Mutations in a minibinder against the cation-independent mannose-6-phosphate receptor

Target, an MRH domain of the human receptor: KTCSLSGEQQDVSIDLTPLAQSGGSSYISDGKEYLFYLNVCGETEIQFCNKKQAAVCQVKKSDTSQVKAAGRYHNQTLRYSDGDLTLIYFGGDECSSGFQRMSVINFECNKTAGNDGKGTPVFTGEVDCTYFFTWDTEYACVK

Starting binder, 74 residues: MTEIERNRARLAEVLLEILGDDPRAYVAALNKDQLKFVKNMLRLIGFAADSQNDPETRFFKEMLRFTKEQLAAQ

Predicted starting complex, target first:
């Protein structure tokens, strides 16, 4: 459950630990019908998401009892390749298509990101229970 | 990961259908939000195939480069 990369093969160093939220706090991304609660380096601690073990938690805006793990914290992979930093949380609640929900977070380096450099994840779309986010943050800048 | 690999294959099929007969023209007509979404899909598709050199992988890598260029021009 890595929150950082040390570049043994890529000669880069990335640490996402400063983005971690705790104490019942979470990032919120606004989707059309849903809100997404996200964390890195830990599970989402929002009450709606209790016991989901989710790093990305999907809550229906019109009915907050409809809660899904859109990716679980212990099912993750983090990769840096050719300037692209991607974090995938998979193994979420099963979708009607039979696939488990998966969230894909594409980080972008932004040295002037708001929120004290942390930025915020922005939902960009969904394809059949795979949810995509873009996250501009200074912590995605190498070296 | 087998789950990510299966999902990548599924998304590649969907994206090829979305891009259609003239992928560059399709992408060039997208707005900023649509470009970000397409870029995100392309990054997932290339995630596990970074070292591959088959024609489909080369196509998706080229489309990612082009999508990034279009987004930068916005």
């Amino acid at each position: 459950k890595t929150c950082s990369l040390s570049g043994e093969q890529q000669d880069v160093s990335i640490d996402l630990t400063p983005l971690a939220q705790s104490g019942g706090s979470s990032y919120i991304s606004d989707g059309k019908e849903y809100l997404f609660y996200l964390n890195v380096c830990g599970e989402t601690e929002i009450q709606f998401c209790n016991k989901k073990q989710a790093a990305v938690c999907q809550v229906k805006k019109s009915d907050t009892s409809q809660v899904k793990a859109a990716g679980r914290y212990h099912n993750q992979t983090l990769r840096y390749s050719d300037g692209d930093l991607t974090l995938i949380y998979f193994g979420g609640d099963e979708c009607s298509s039979g696939f488990q929900r998966m969230s894909v977070i594409n980080f972008e380096c932004n040295k002037t990101a708001g929120n004290d450099g942390k930025g915020t994840p922005v939902f960009t779309g969904e394809v059949d229970c795979t949810y995509f986010f873009t996250w501009d943050t200074e912590y995605a800048c190498v070296k | 990961m087998t789950e990510i690999e299966r999902n990548r294959a599924r998304l590649a099929e969907v994206l090829l259908e979305i891009l259609g007969d003239d992928p560059r023209a399709y992408v060039a007509a997208l707005n900023k939000d649509q470009l970000k979404f397409v870029k995100n899909m392309l990054r997932l598709i290339g995630f596990a195939a970074d070292s591959q050199n088959d024609p489909e992988t080369r196509f998706f890598k080229e489309m990612l480069r082009f999508t990034k260029e279009q987004l930068a021009a916005q």

The site was a face of beta strands with its adjoining loops. Binder helix 1 lay against target F90, F99, M102 and V127, while helix 3 crossed target F132 and reached the charged side chains of R79, D84 and E108. Nothing was measured here: all structures and outcomes were computed predictions.

Each variant was made from the best design so far, the incumbent, and compared with it. All mutations were in the binder, and every residue numbered above 74 belonged to the target.

1. R43L and D50E came together. R43 had formed salt bridges with target D84 and E108 and hydrogen bonds to N106 and nearby backbone, while D50, in a loop, had no steady partner. Predicted affinity improved, and this variant became the incumbent. L43 rested against D84 and N106, binder K39 picked up a salt bridge to D84, and E50 paired with target R79. Glutamate's extra reach may have helped, but neither mutation was tested alone.

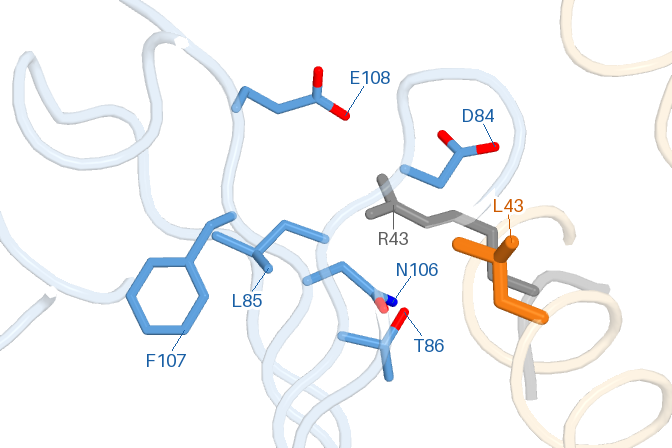
R43L near target D84, N106 and E108, with the old side chain gray, the new one orange and target residues blue. These views use one predicted model apiece and draw its polar contacts as dashes; the text goes by what most predictions agree on, which may be fewer bonds.

2. F47E replaced a helix 3 ring that lay across target T77, R79, T86 and I88. This binder was a weaker predicted hit than the incumbent. E47 formed a salt bridge with R79 and still touched I88, but left both threonines. The ion pair probably did not repay the cost of stripping water from a carboxylate on a partly nonpolar patch.

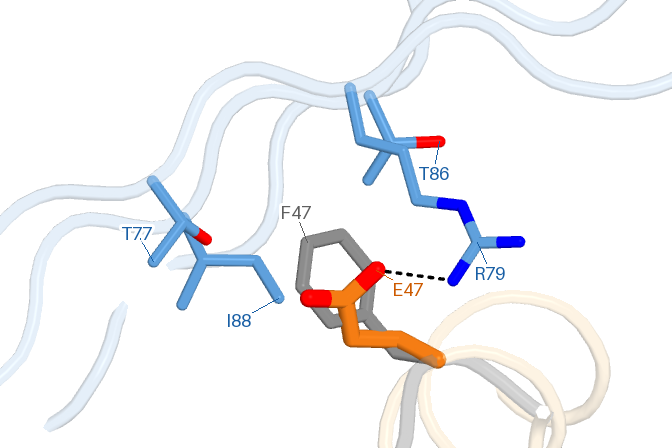
F47E with target T77, R79, T86 and I88.

3. E3M and V14F both altered helix 1. E3 had touched target F90, Q100 and M102 and hydrogen-bonded to the G91 backbone, and V14 had touched V127. Following these mutations, the target was expected to be bound slightly worse. M3 contacted F99, Q100 and M102, while F14 still met only V127. Losing the G91 bond was a plausible cost, though the two effects could not be separated.

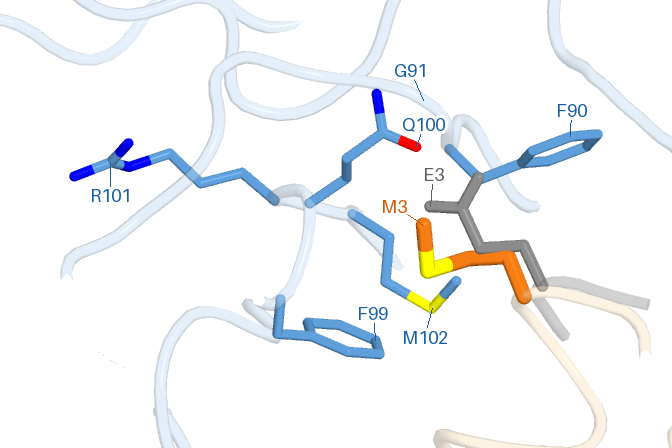
E3M with target F90, G91, F99, Q100 and M102.

4. F47H put a smaller, polar ring where phenylalanine had covered target T77, R79, T86 and I88. All told, the variant was predicted to bind about the same, and F47 stayed. H47 kept contact with R79 and I88 and hydrogen-bonded to T77, while its backbone bonded to R79. These polar contacts may have offset the reduced packing.

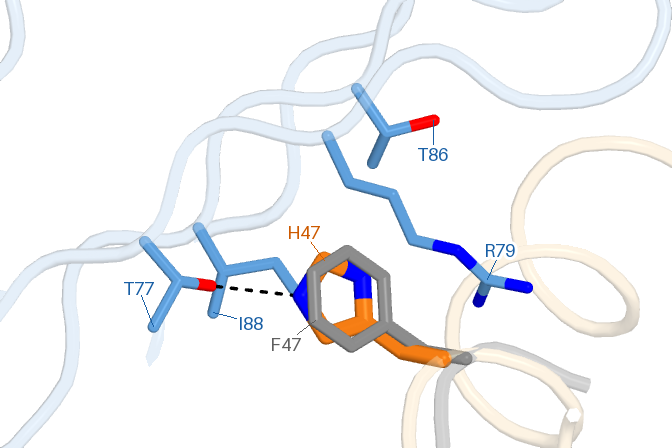
F47H beside target T77, R79, T86 and I88.

5. E3I exchanged the glutamate that met target F90, Q100, M102 and the G91 backbone for a branched hydrocarbon. The model rated it detrimental to binding relative to the incumbent. I3 still touched F90 and Q100, but its side chain could not hydrogen-bond. Binder N7 also lost its bond to T130 and R10 loosened from D128, suggesting an effect that spread along helix 1.

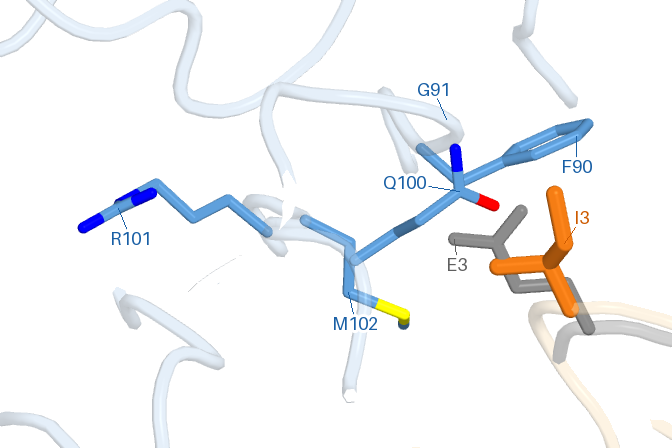
E3I with target F90, G91, Q100 and M102.

6. N40Y enlarged a helix 3 residue that hydrogen-bonded to target T124 and T134 and leaned on F132. Of the two designs, the better predicted binder was the incumbent. Y40 lay against N106, F132 and T134 and bonded to E108 and T134, but no longer to T124. Binder E3 and N7 lost contact with M102, so the bulky ring may have disturbed the seating of helix 1.

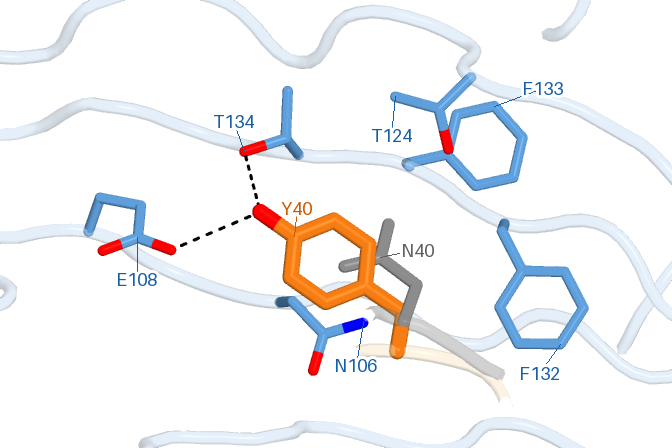
N40Y among target N106, E108, T124, F132 and T134.

7. E3V shortened the side chain that had reached target F90, G91, Q100 and M102. Computed affinity was reduced. V3 only grazed Q100 and M102, and binder I4 and N7 lost their respective contacts with F90 and M102. As with methionine and isoleucine, the G91 hydrogen bond was absent, which supported the idea that it held this end of the helix in place.

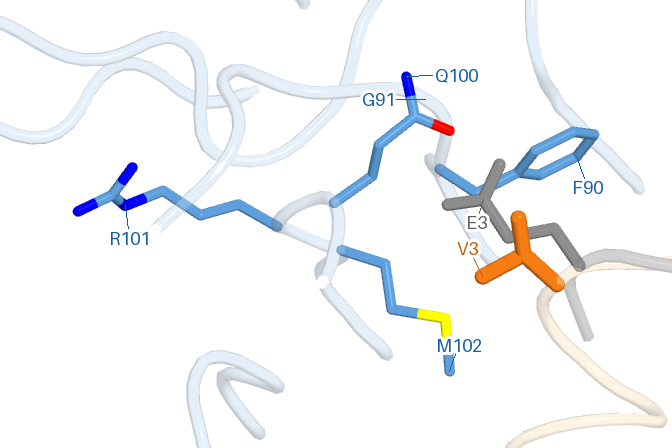
E3V near target F90, G91, Q100 and M102.

8. L44S and F47E were combined on helix 3. L44 had sat against target M102, V104 and F132, and F47 against T77, R79, T86 and I88. The resulting binder was a far weaker hit in the prediction. Its pose changed, with S44 bonding to T77 and E47 pairing with R79. The drop exceeded that of F47E alone, suggesting that leucine's hydrophobic packing mattered, at least once the ring was gone.

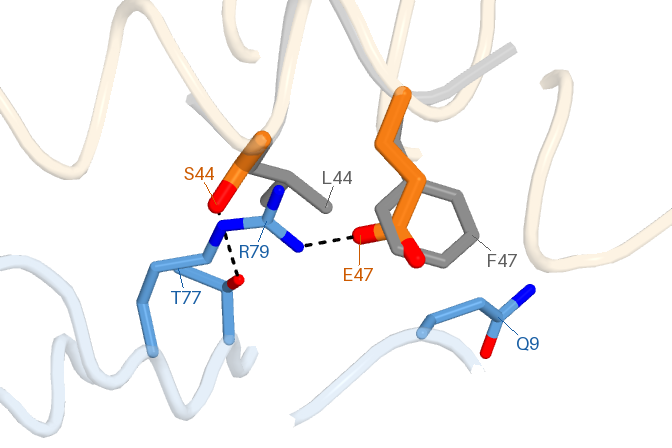
L44S and F47E near target T77 and R79, with the old binder laid onto the new pose.

9. R10K came with N40H. R10 had touched target F99, formed a salt bridge with D128 and hydrogen-bonded to T130 and the D128 backbone. N40 had linked T124 and T134 beside F132. After these mutations, the target was expected to be bound worse than by the incumbent. K10 kept only its packing with F99 and D128, while H40 touched N106, F132 and T134 and bonded to T124 alone. Either set of lost polar contacts could have contributed.

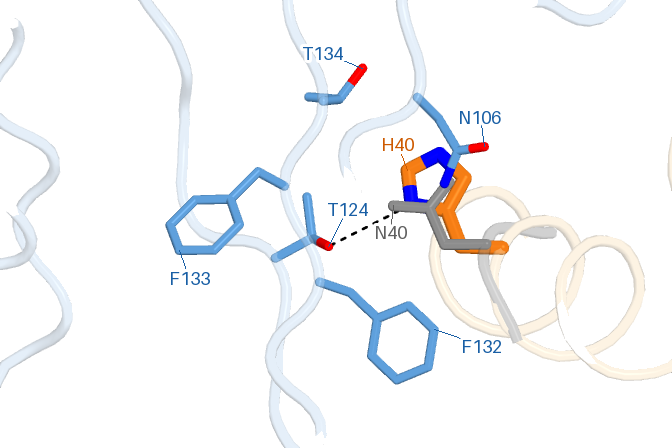
N40H with target N106, T124, F132 and T134.

10. R10Y placed an aromatic ring where arginine had engaged target F99, D128 and T130. Overall, the modelled variant bound about as well as the incumbent, which was retained. Y10 lay against F99 and D128 without the salt bridge or hydrogen bonds. Those bonds were apparently dispensable when a broad ring covered the same surface.

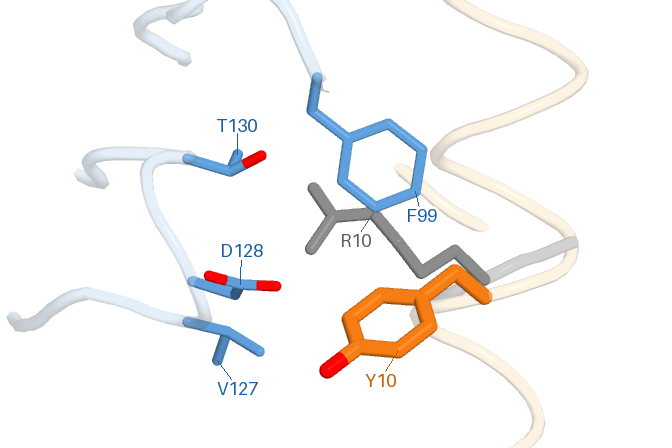
R10Y beside target F99, D128 and T130.

11. L11N put a small amide in place of a helix 1 leucine touching target V127 and T130. It was predicted to be beneficial for binding and was carried forward. N11 touched only V127. Binder M41 gained contact with V127 and the F47 backbone bonded to R79, while R10 lost hydrogen bonds. The contacts did not clearly explain the gain, although leucine may have been a little bulky here.

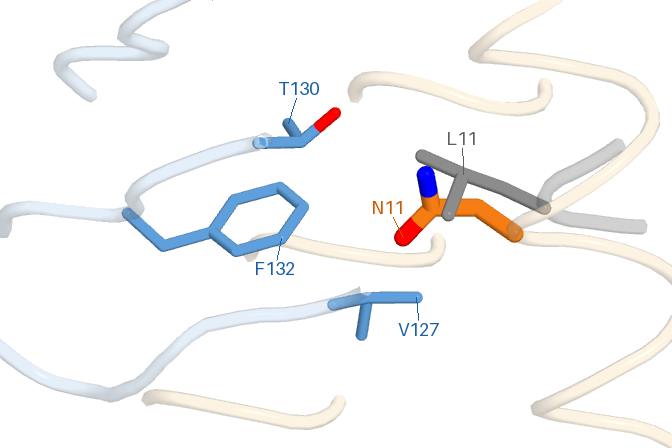
L11N with target V127, T130 and F132.

12. F47H was tried on the new incumbent, where F47 covered target T77, R79, T86 and I88 and its backbone bonded to R79. Neither design emerged as the better predicted binder, so F47 remained. H47 again bonded to T77 and touched R79 and I88, apparently an even trade of packing for polar contact.

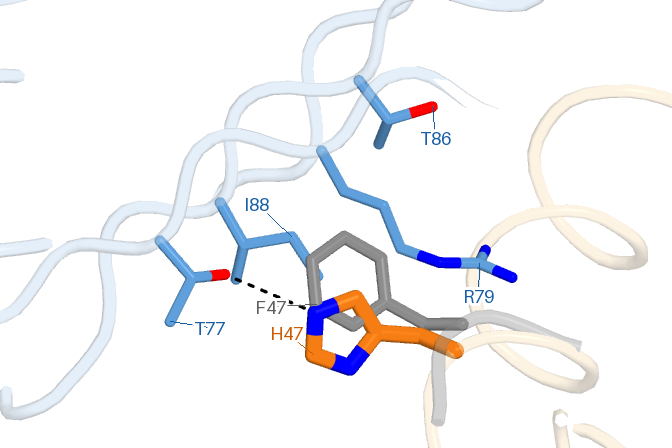
F47H among target T77, R79, T86 and I88.

13. R6F replaced a helix 1 arginine resting on target F99. Predicted affinity was slightly reduced. F6 also touched only F99, while binder E3 lost contact with Q100 and I4 with M102. Pairing two aromatic rings seemingly offered too little to offset these small rearrangements.

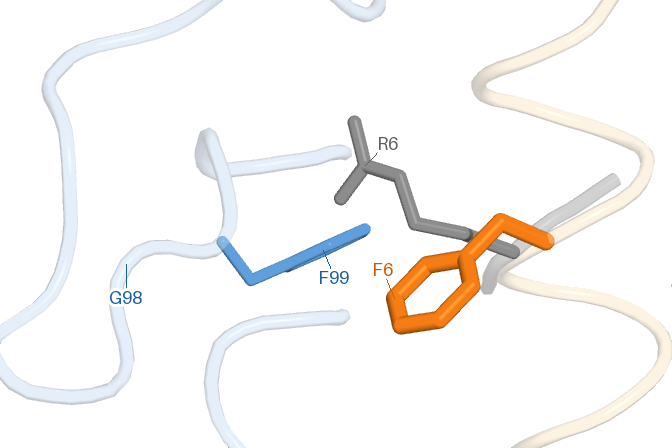
R6F next to target G98 and F99.

14. F37I exchanged the helix 3 ring spanning target T124, G125, V127 and F132 for a branched side chain. This binder was computed to be a far weaker hit than the incumbent. I37 reached only T124. Because glycine has no side chain, the strand at G125 probably offered a flat surface that suited a ring much better than isoleucine.

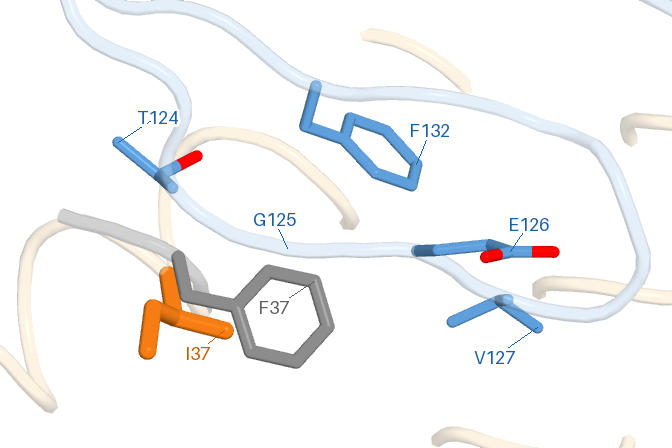
F37I with target T124, G125, V127 and F132.

15. F37H and F47S changed both phenylalanines, the first over target T124, G125, V127 and F132, the second over T77, R79, T86 and I88. Following the pair, the target was expected to be bound about as well as before, and neither was kept. H37 retained T124, G125 and F132 and added a hydrogen bond to T124. S47 contacted only R79. This suggested that ring shape counted at position 37, while position 47 could accept a small neutral residue, at least in this combination.

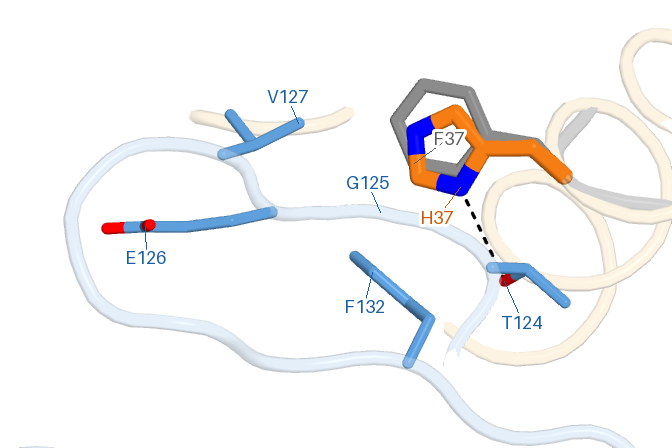
F37H against target T124, G125, V127 and F132.

16. N11V swapped the asparagine touching target V127 for a compact hydrophobic residue. All told, the variant was predicted to bind more strongly, and it became the incumbent. V11 contacted V127, T130 and F132, and binder L44 regained M102. Valine probably combined the smaller size that had favored asparagine over leucine with a better match to this largely nonpolar patch.

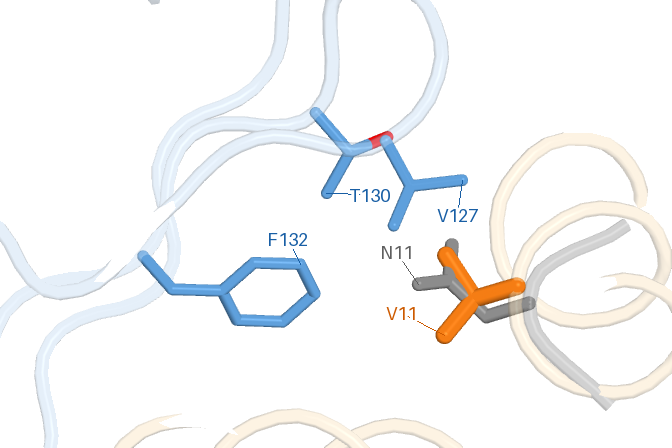
N11V with target V127, T130 and F132.

17. I4F and N40W introduced two aromatic residues. I4 had touched target I88, F90 and M102, while N40, beside F132, had bonded to T124, T134 and the F133 backbone. The pair was modelled as detrimental to binding relative to the incumbent. F4 kept I88 and M102 but lost F90, and binder E3 lost its G91 bond. W40 covered N106, E108, F132 and T134 without hydrogen bonds. That fitted the other enlargements at position 40, though I4F may have shared the blame.

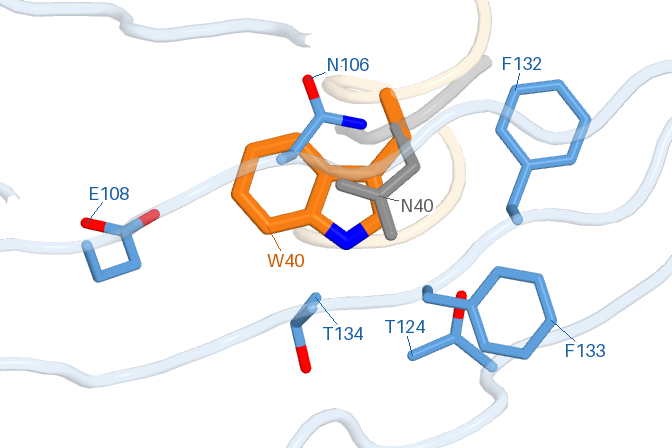
N40W among target N106, E108, T124, F132 and T134.

The best design was variant 16, which carried L11V (by way of asparagine), R43L and D50E. It was predicted to bind far better than the start, with a confidently modelled interface.

Final sequence: MTEIERNRARVAEVLLEILGDDPRAYVAALNKDQLKFVKNMLLLIGFAAESQNDPETRFFKEMLRFTKEQLAAQ

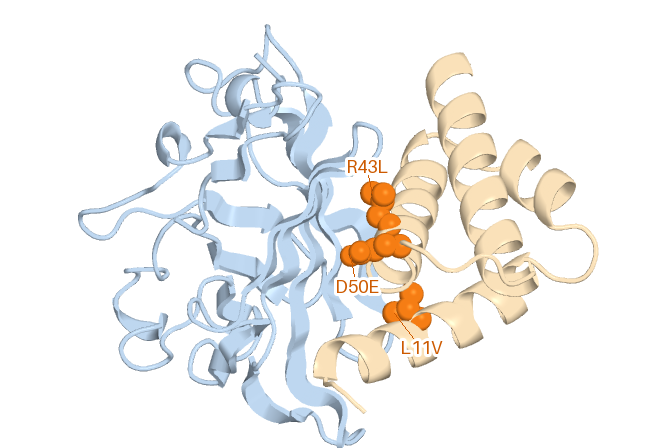
The final complex, with the target pale blue, the binder pale orange and side chains that differ from the start as orange spheres.

On helix 3, the predictions favored a flat ring at position 37 over target G125 and F132, and leucine at 44 against M102, V104 and F132. Between them, asparagine at 40 bonded to both T124 and T134. Leucine at 43 and glutamate at loop position 50, which reached target R79, were favored as a pair. Position 47 accepted phenylalanine or histidine about equally.

On helix 1, they favored glutamate at 3 for the target G91 backbone and a compact residue at 11, with valine the best of those tried, against V127, T130 and F132. Position 10 took either arginine or tyrosine along F99 and D128.

The predictions argued against branched hydrocarbons at 3, isoleucine at 37, bulky rings at 40 and glutamate at 47, especially together with serine at 44. On this target, a new salt bridge or a larger side chain did not by itself improve modelled binding, and shape and hydrogen bonding appeared to need matching to each patch.